# Fitting a nanobody to a RelE/ParE family toxin

Our target is a type II toxin-antitoxin system RelE/ParE family toxin from Trichonephila, or possibly one domain of it: MYTIVYAKTARDIFSNLCGRQKDHLELTKEKLVEDPYRHSKPLKGKDHKGVRSARFGRHRILLRVDQEMSQVTIVGGDDRGRVYLH

Our starting binder is this nanobody: QVQLQESGGGLVQAGGSLRLSCVASGRPISDSVMVWFRQAPGKERKFVAAIGRSPTEYAESVKGRFTISRDNAKNTVHLQMNSLKPEDTAVYYCHSRRIGSTEGYWGKGTQVTVSS

The predicted pose of the binder on its target:
Amino acid sequence: MYTIVYAKTARDIFSNLCGRQKDHLELTKEKLVEDPYRHSKPLKGKDHKGVRSARFGRHRILLRVDQEMSQVTIVGGDDRGRVYLH
Amino acid sequence: QVQLQESGGGLVQAGGSLRLSCVASGRPISDSVMVWFRQAPGKERKFVAAIGRSPTEYAESVKGRFTISRDNAKNTVHLQMNSLKPEDTAVYYCHSRRIGSTEGYWGKGTQVTVSS
């Protein structure tokens, strides 16, 4: 089981989602708690090393996994295919 | 403080059905994500199904066979399990997490055994 935290610079990245989108975000986070590797994909590109993404609707959660700490850190979000790392 | 109590587990033959219930006390579940997890002997706990205020998610292995639902008036979440298979054998745990919170609460689990 993994703990989910937000990076300090990413705490508010989903604050503008509507209630339905926030509900989907919360369901997707429960899957990441179980196994972030099964429920996310590596984000490709040189500048995104170690970053993974998980989709919820048309949005993405961008995350890093610390397996030794059993922790997922949300580091950014994606609005329609763009990556915002924080 | 939230307390969760699962019920409805038991022994059933393959192809059969069971309905699990999870009754919460201490807080309303209306603003929580309610989740079922399961743990087979010697394996890690795995996601089964979750329900937010209205959306649902299912593990691929149970789609079309299991249905999660909630009754906020009775503070209860259910898991209807149809077309059961031996690989569904596990302890089923109810989990509650308030939307936006990092803290979750676990039930003690209910055993489901599916014989071939």

The site is mostly helical. It mixes the target's acidic Asp23, Glu26, Glu30 and Glu34 with His24, hydrophobic Leu27 and basic Lys31 and Arg38, and also takes in its Met1 and the strand from Thr3 to Val5.

Every structure and binding outcome we will discuss is computed, and none is measured. Numbering is sequential along each chain and follows no antibody scheme. All mutations are in the nanobody, and each variant is compared with the working design, the best one so far.

## CDR2 and CDR3 in the starting nanobody

We begin with p.Glu57Ser in CDR2. The starting nanobody cannot be placed reliably on the target, so we have no partners to assign to Glu57. The mutation is predicted to make little difference, and we leave it behind. Trading a carboxylate for a small hydroxyl leaves the placement unresolved.

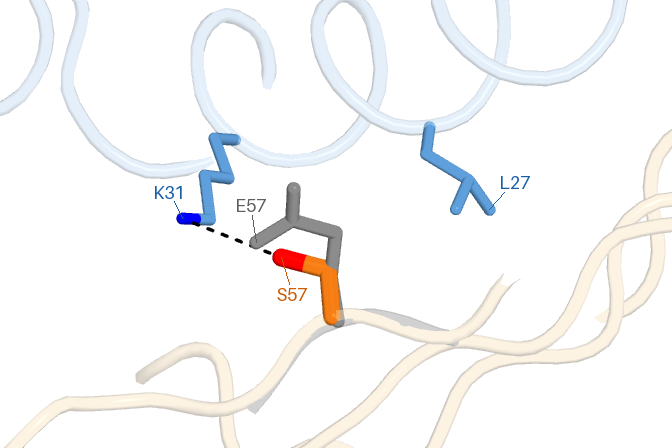
Here is p.Glu57Ser with target Leu27 and Lys31, the old side chain in gray, the new one in orange and target residues in blue. Only one of the repeated predictions is pictured each time, with dashes for its possible hydrogen bonds; the description keeps to bonds found in a majority of the models.

Next comes p.Ala50Leu + p.Thr102Ile, in CDR2 and CDR3 respectively, where neither original residue has a known partner. The pair is expected to reduce affinity and is dropped. Both mutations add hydrophobic surface, but with the complex still uncertain we cannot single out either.

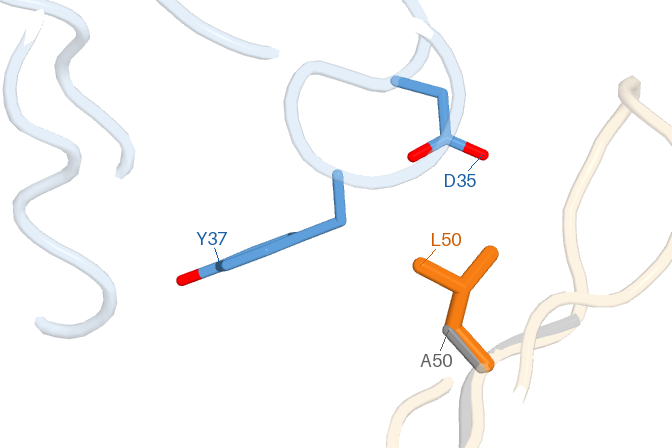
The p.Ala50Leu mutation appears with target Asp35 and Tyr37, the old binder laid onto the new pose.

Now take p.Pro55Tyr, which replaces a CDR2 proline whose contacts are likewise undefined. It is predicted to be harmful, so proline stays. No dependable binding mode emerges; perhaps the aromatic ring is too large here, but that is conjecture.

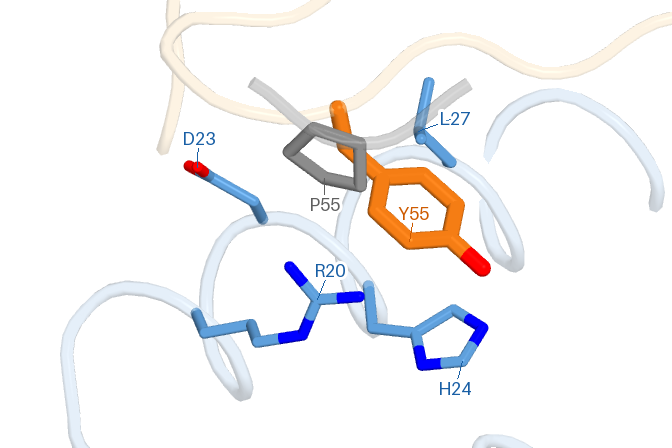
This view shows p.Pro55Tyr with target Arg20, Asp23, His24 and Leu27.

With p.Pro55Arg + p.Arg97Lys, we change that proline together with a CDR3 arginine, again without trustworthy starting contacts. Affinity is expected to fall, and we keep neither mutation. The variant has no convincing orientation, so we cannot separate the long, charged side chain at 55 from the loss of the guanidinium group at 97.

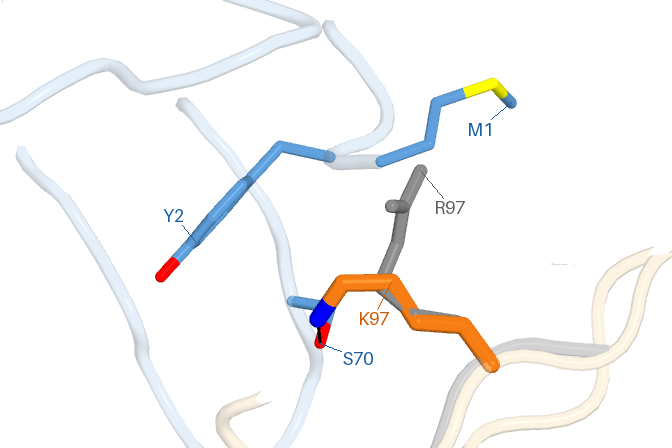
The old binder is laid onto the new pose to show p.Arg97Lys with target Met1, Tyr2 and Ser70.

## Along CDR2

Consider p.Gly52Leu. Glycine has no side chain, and this one has no established contacts. The mutation is predicted to be helpful and gives us a new working design. The nanobody now takes a definite position, with Leu52 resting against target Asp23, Glu26 and Leu27. Leucine probably supplies a nonpolar surface that suits the target's leucine and the carbon portions of its acidic neighbours. Replacing glycine may also steady the loop.

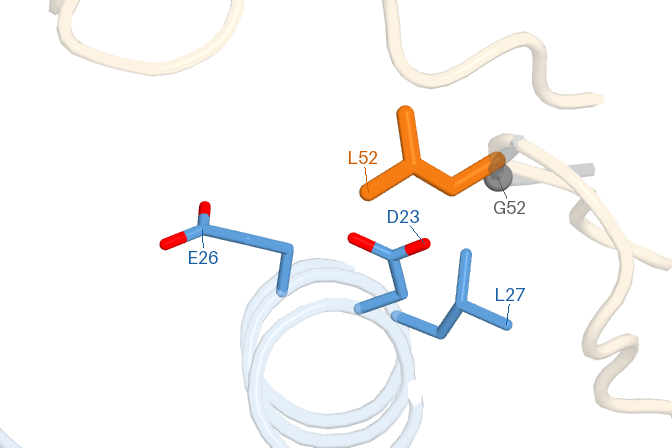
We see p.Gly52Leu with target Asp23, Glu26 and Leu27.

On this background we return to p.Glu57Ser. Glu57 lies against target Leu27 and forms a salt bridge with target Lys31. The change is predicted to be harmless, though without benefit, and is not kept. Ser57 retains the leucine contact, but the bridge goes, as does the packing of binder Arg53 against target Asp23. That bridge apparently contributes little overall, as is common for charges near solvent.

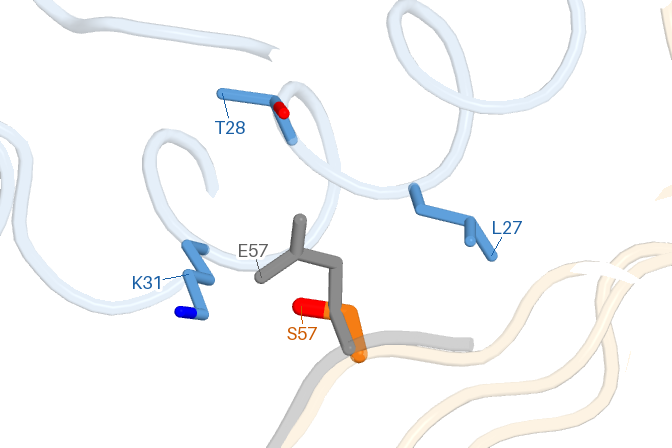
Target Leu27, Thr28 and Lys31 accompany p.Glu57Ser in this view.

What about p.Arg53Val? Arg53 both leans on target Asp23 and pairs with its charge. This mutation is expected to reduce affinity sharply, so arginine remains. With valine, the complex is no longer reliably defined. A short, neutral side chain cannot make the salt bridge, which suggests that this charge pair helps anchor the loop.

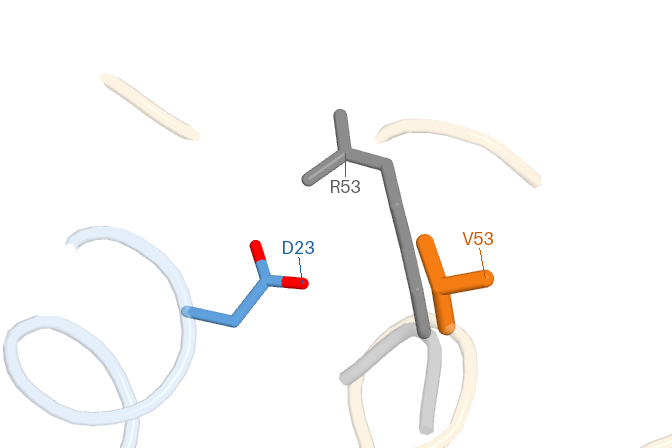
Here p.Arg53Val is drawn with target Asp23.

In p.Ile51Arg, we replace a residue that only grazes target Leu27. Predicted affinity is essentially unchanged, and isoleucine stays. Arginine makes the same glancing contact, while binder Arg97 gains a hydrogen bond to the backbone of target Glu26, evidently without a net advantage.

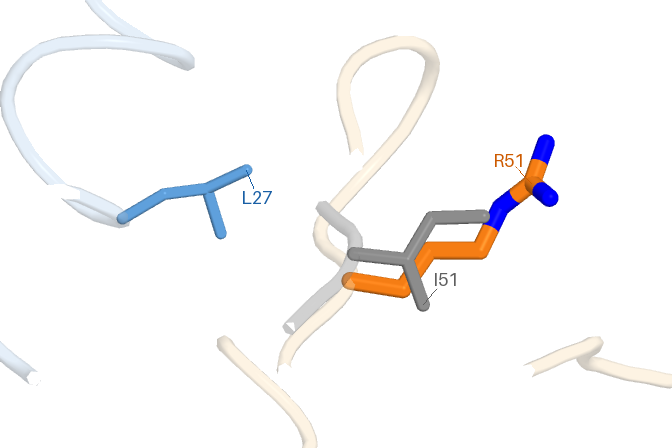
This close-up shows p.Ile51Arg with target Leu27.

At the same position, p.Ile51Val shortens the isoleucine that brushes target Leu27. It is predicted to be harmless, but offers no reason to switch. Valine also just reaches the leucine. Since both a long cation and a small hydrophobe are tolerated, this side chain probably does little at the interface.

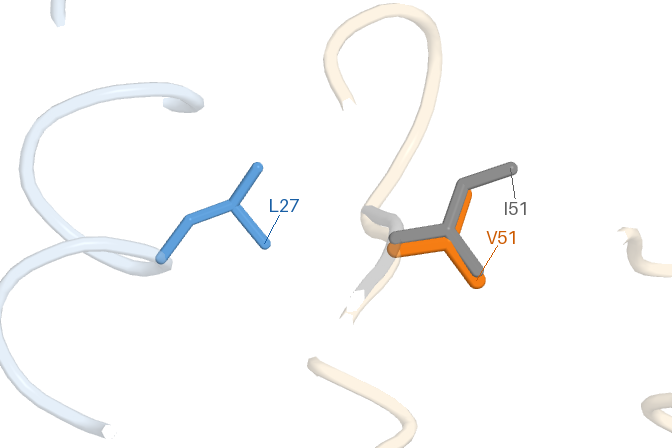
Target Leu27 is shown alongside p.Ile51Val.

We move to p.Thr56Lys, where threonine lightly touches target His24 and Leu27. No real change in affinity is expected, and the working design stands. Lysine keeps only the faint leucine contact, and its charge appears to find no partner.

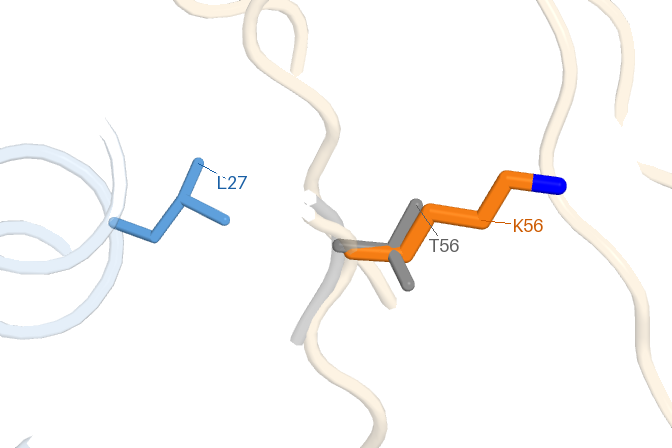
The p.Thr56Lys mutation is pictured with target Leu27.

## Around the target's Asp23 and Glu26

Over in CDR3, p.Ile99Phe enlarges a residue that skims target Glu26. The variant is predicted to be harmful and is set aside. Its placement becomes uncertain, so contacts cannot explain the loss, although a rigid aromatic ring might disturb the loop.

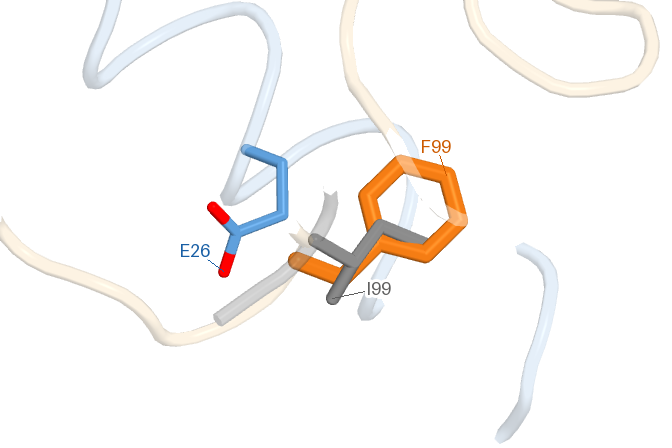
We see p.Ile99Phe with target Glu26.

Back in CDR2, p.Leu52Pro replaces the leucine seated against target Asp23, Glu26 and Leu27. A large reduction in affinity is expected, and we retain leucine. Proline, like the original glycine, yields no reliable complex. Neither has leucine's reach, and proline may also force an unsuitable backbone shape.

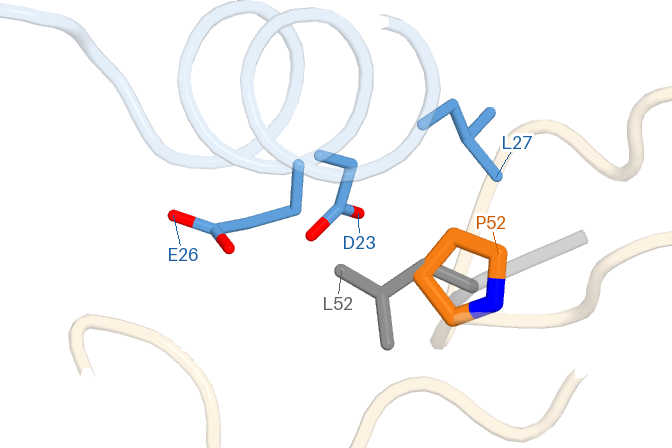
This view presents p.Leu52Pro with target Asp23, Glu26 and Leu27.

Now consider p.Pro55Ala. In the working design, the proline ring sits against target Asp23, His24 and Leu27. The mutation is expected to enhance affinity greatly, and we carry it forward with Leu52. Alanine stays against target Asp23 and His24 but gives up Leu27, so added contact is not the explanation. A smaller residue with a freer backbone may let the loop settle better. That would fit the poorer predictions for the tyrosine and arginine variants, although both lacked Leu52 and the latter carried another mutation.

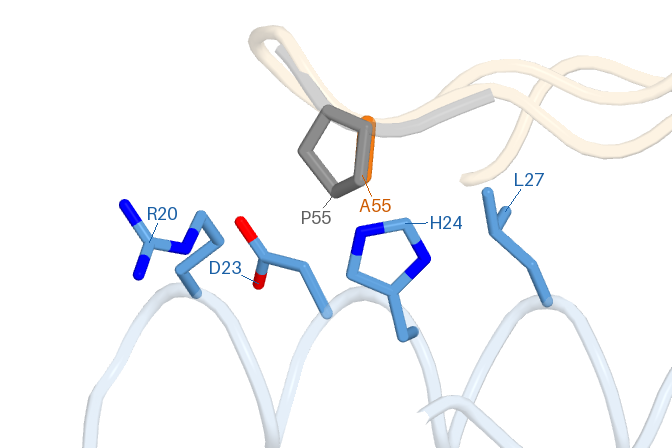
Here is p.Pro55Ala with target Arg20, Asp23, His24 and Leu27.

## The target's N-terminal strand and helix face

In CDR3, p.Thr102Asn changes a threonine with no consistent target partner. The prediction is neutral, so we keep threonine. Asparagine just reaches target Ile4, presumably too lightly to matter.

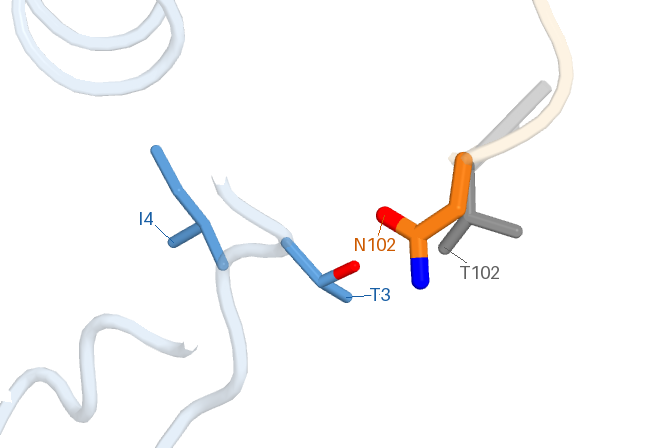
Target Thr3 and Ile4 are drawn with p.Thr102Asn.

Then we have p.Glu57Ser + p.His95Arg. Glu57 contacts target Leu27 and bridges to target Lys31, while His95, in CDR3, has no persistent contact. Together the mutations are predicted to be very helpful, and both enter the working design.

Ser57 stays against target Leu27 and hydrogen bonds to target Lys31. Arg95 forms a salt bridge with target Glu30, and binder Arg97 gains a hydrogen bond to the backbone of target Glu26. Some packing disappears: binder Val33, Lys46 and Leu52 lose it with target Glu30, Arg38 and Leu27, respectively.

Arginine is longer than histidine and more dependably charged, so its reach to the acidic helix is a plausible explanation, especially as Ser57 alone was neutral on earlier backgrounds. But Arg95 is not tested alone, and the credit belongs to the pair.

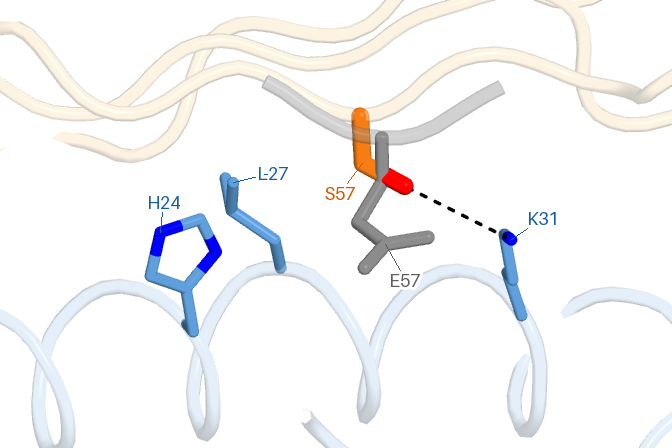
The p.Glu57Ser mutation is shown with target His24, Leu27 and Lys31.

We revisit p.Thr102Asn now that threonine brushes target Thr3, Ile4 and Val5. The swap is predicted to be harmless, with no gain, and is not adopted. Asparagine grazes the same residues, suggesting that neither polar side chain takes hold of the strand.

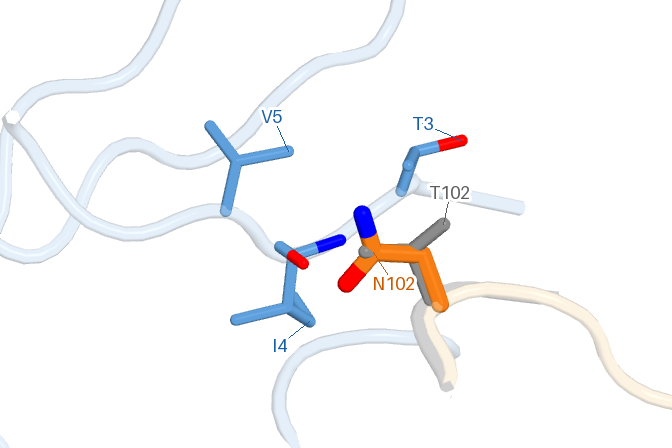
This close-up shows p.Thr102Asn with target Thr3, Ile4 and Val5.

With p.Thr56Val, a methyl replaces the hydroxyl of a residue in marginal contact with target His24 and Leu27. Affinity is expected to stay about level, so threonine remains. Valine keeps both light contacts. Taken with the lysine variant, this suggests a tolerant position at the rim.

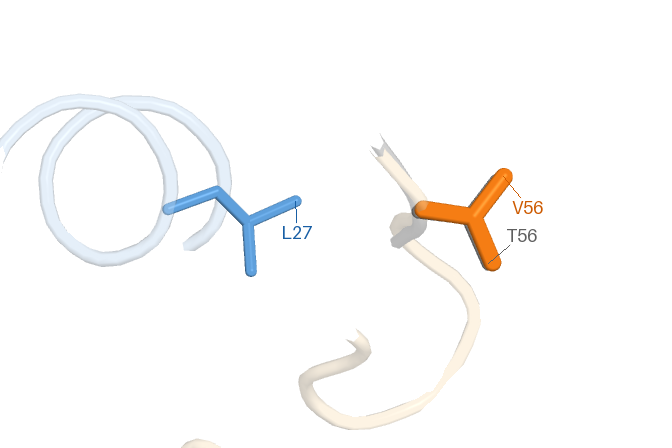
Here p.Thr56Val appears with target Leu27.

## The whole interface

The best design overall carries p.Gly52Leu + p.Pro55Ala + p.Glu57Ser + p.His95Arg. Its interface is modelled with confidence, and the mutations together are expected to enhance affinity greatly over the start.

Its sequence is: QVQLQESGGGLVQAGGSLRLSCVASGRPISDSVMVWFRQAPGKERKFVAAILRSATSYAESVKGRFTISRDNAKNTVHLQMNSLKPEDTAVYYCRSRRIGSTEGYWGKGTQVTVSS

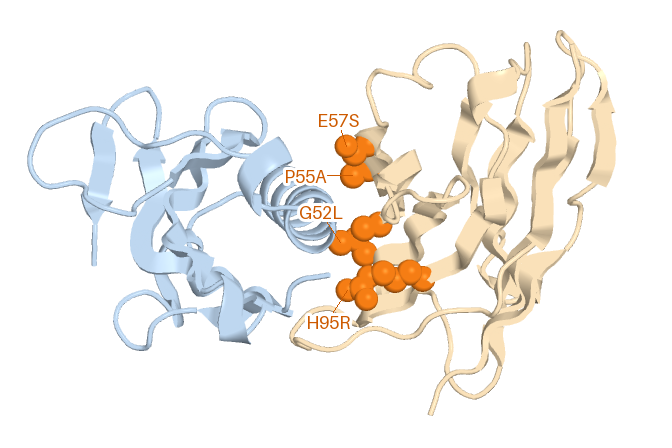
The final complex has the target in pale blue and the binder in pale orange, with side chains that differ from the start as orange spheres.

So what does this target want? The predictions favor close CDR2 packing on its helix, with positive charges facing its acids. That means leucine at 52 against target Asp23 and Glu26, arginine at 53 paired with target Asp23, and a small alanine at 55 against target His24. They also favor Ser57, hydrogen bonded to target Lys31, in combination with Arg95, bridged to target Glu30. Binder Arg97 adds salt bridges to target Glu26 and Glu30.

Hydrophobic binder residues complete the modelled surface, though no variant tests them. Val35 meets target Glu30, and the framework aromatics Phe37, Phe47 and Trp106 between them cover target Met1, Glu30, Lys31 and Glu34.

Binder positions 51 and 56 accept the substitutions tried without predicted gain, as 102 accepts asparagine. The predictions argue against glycine or proline at 52, bulky residues at 55, phenylalanine at 99, and trading the long, positive side chain at 53 for a short hydrophobic one.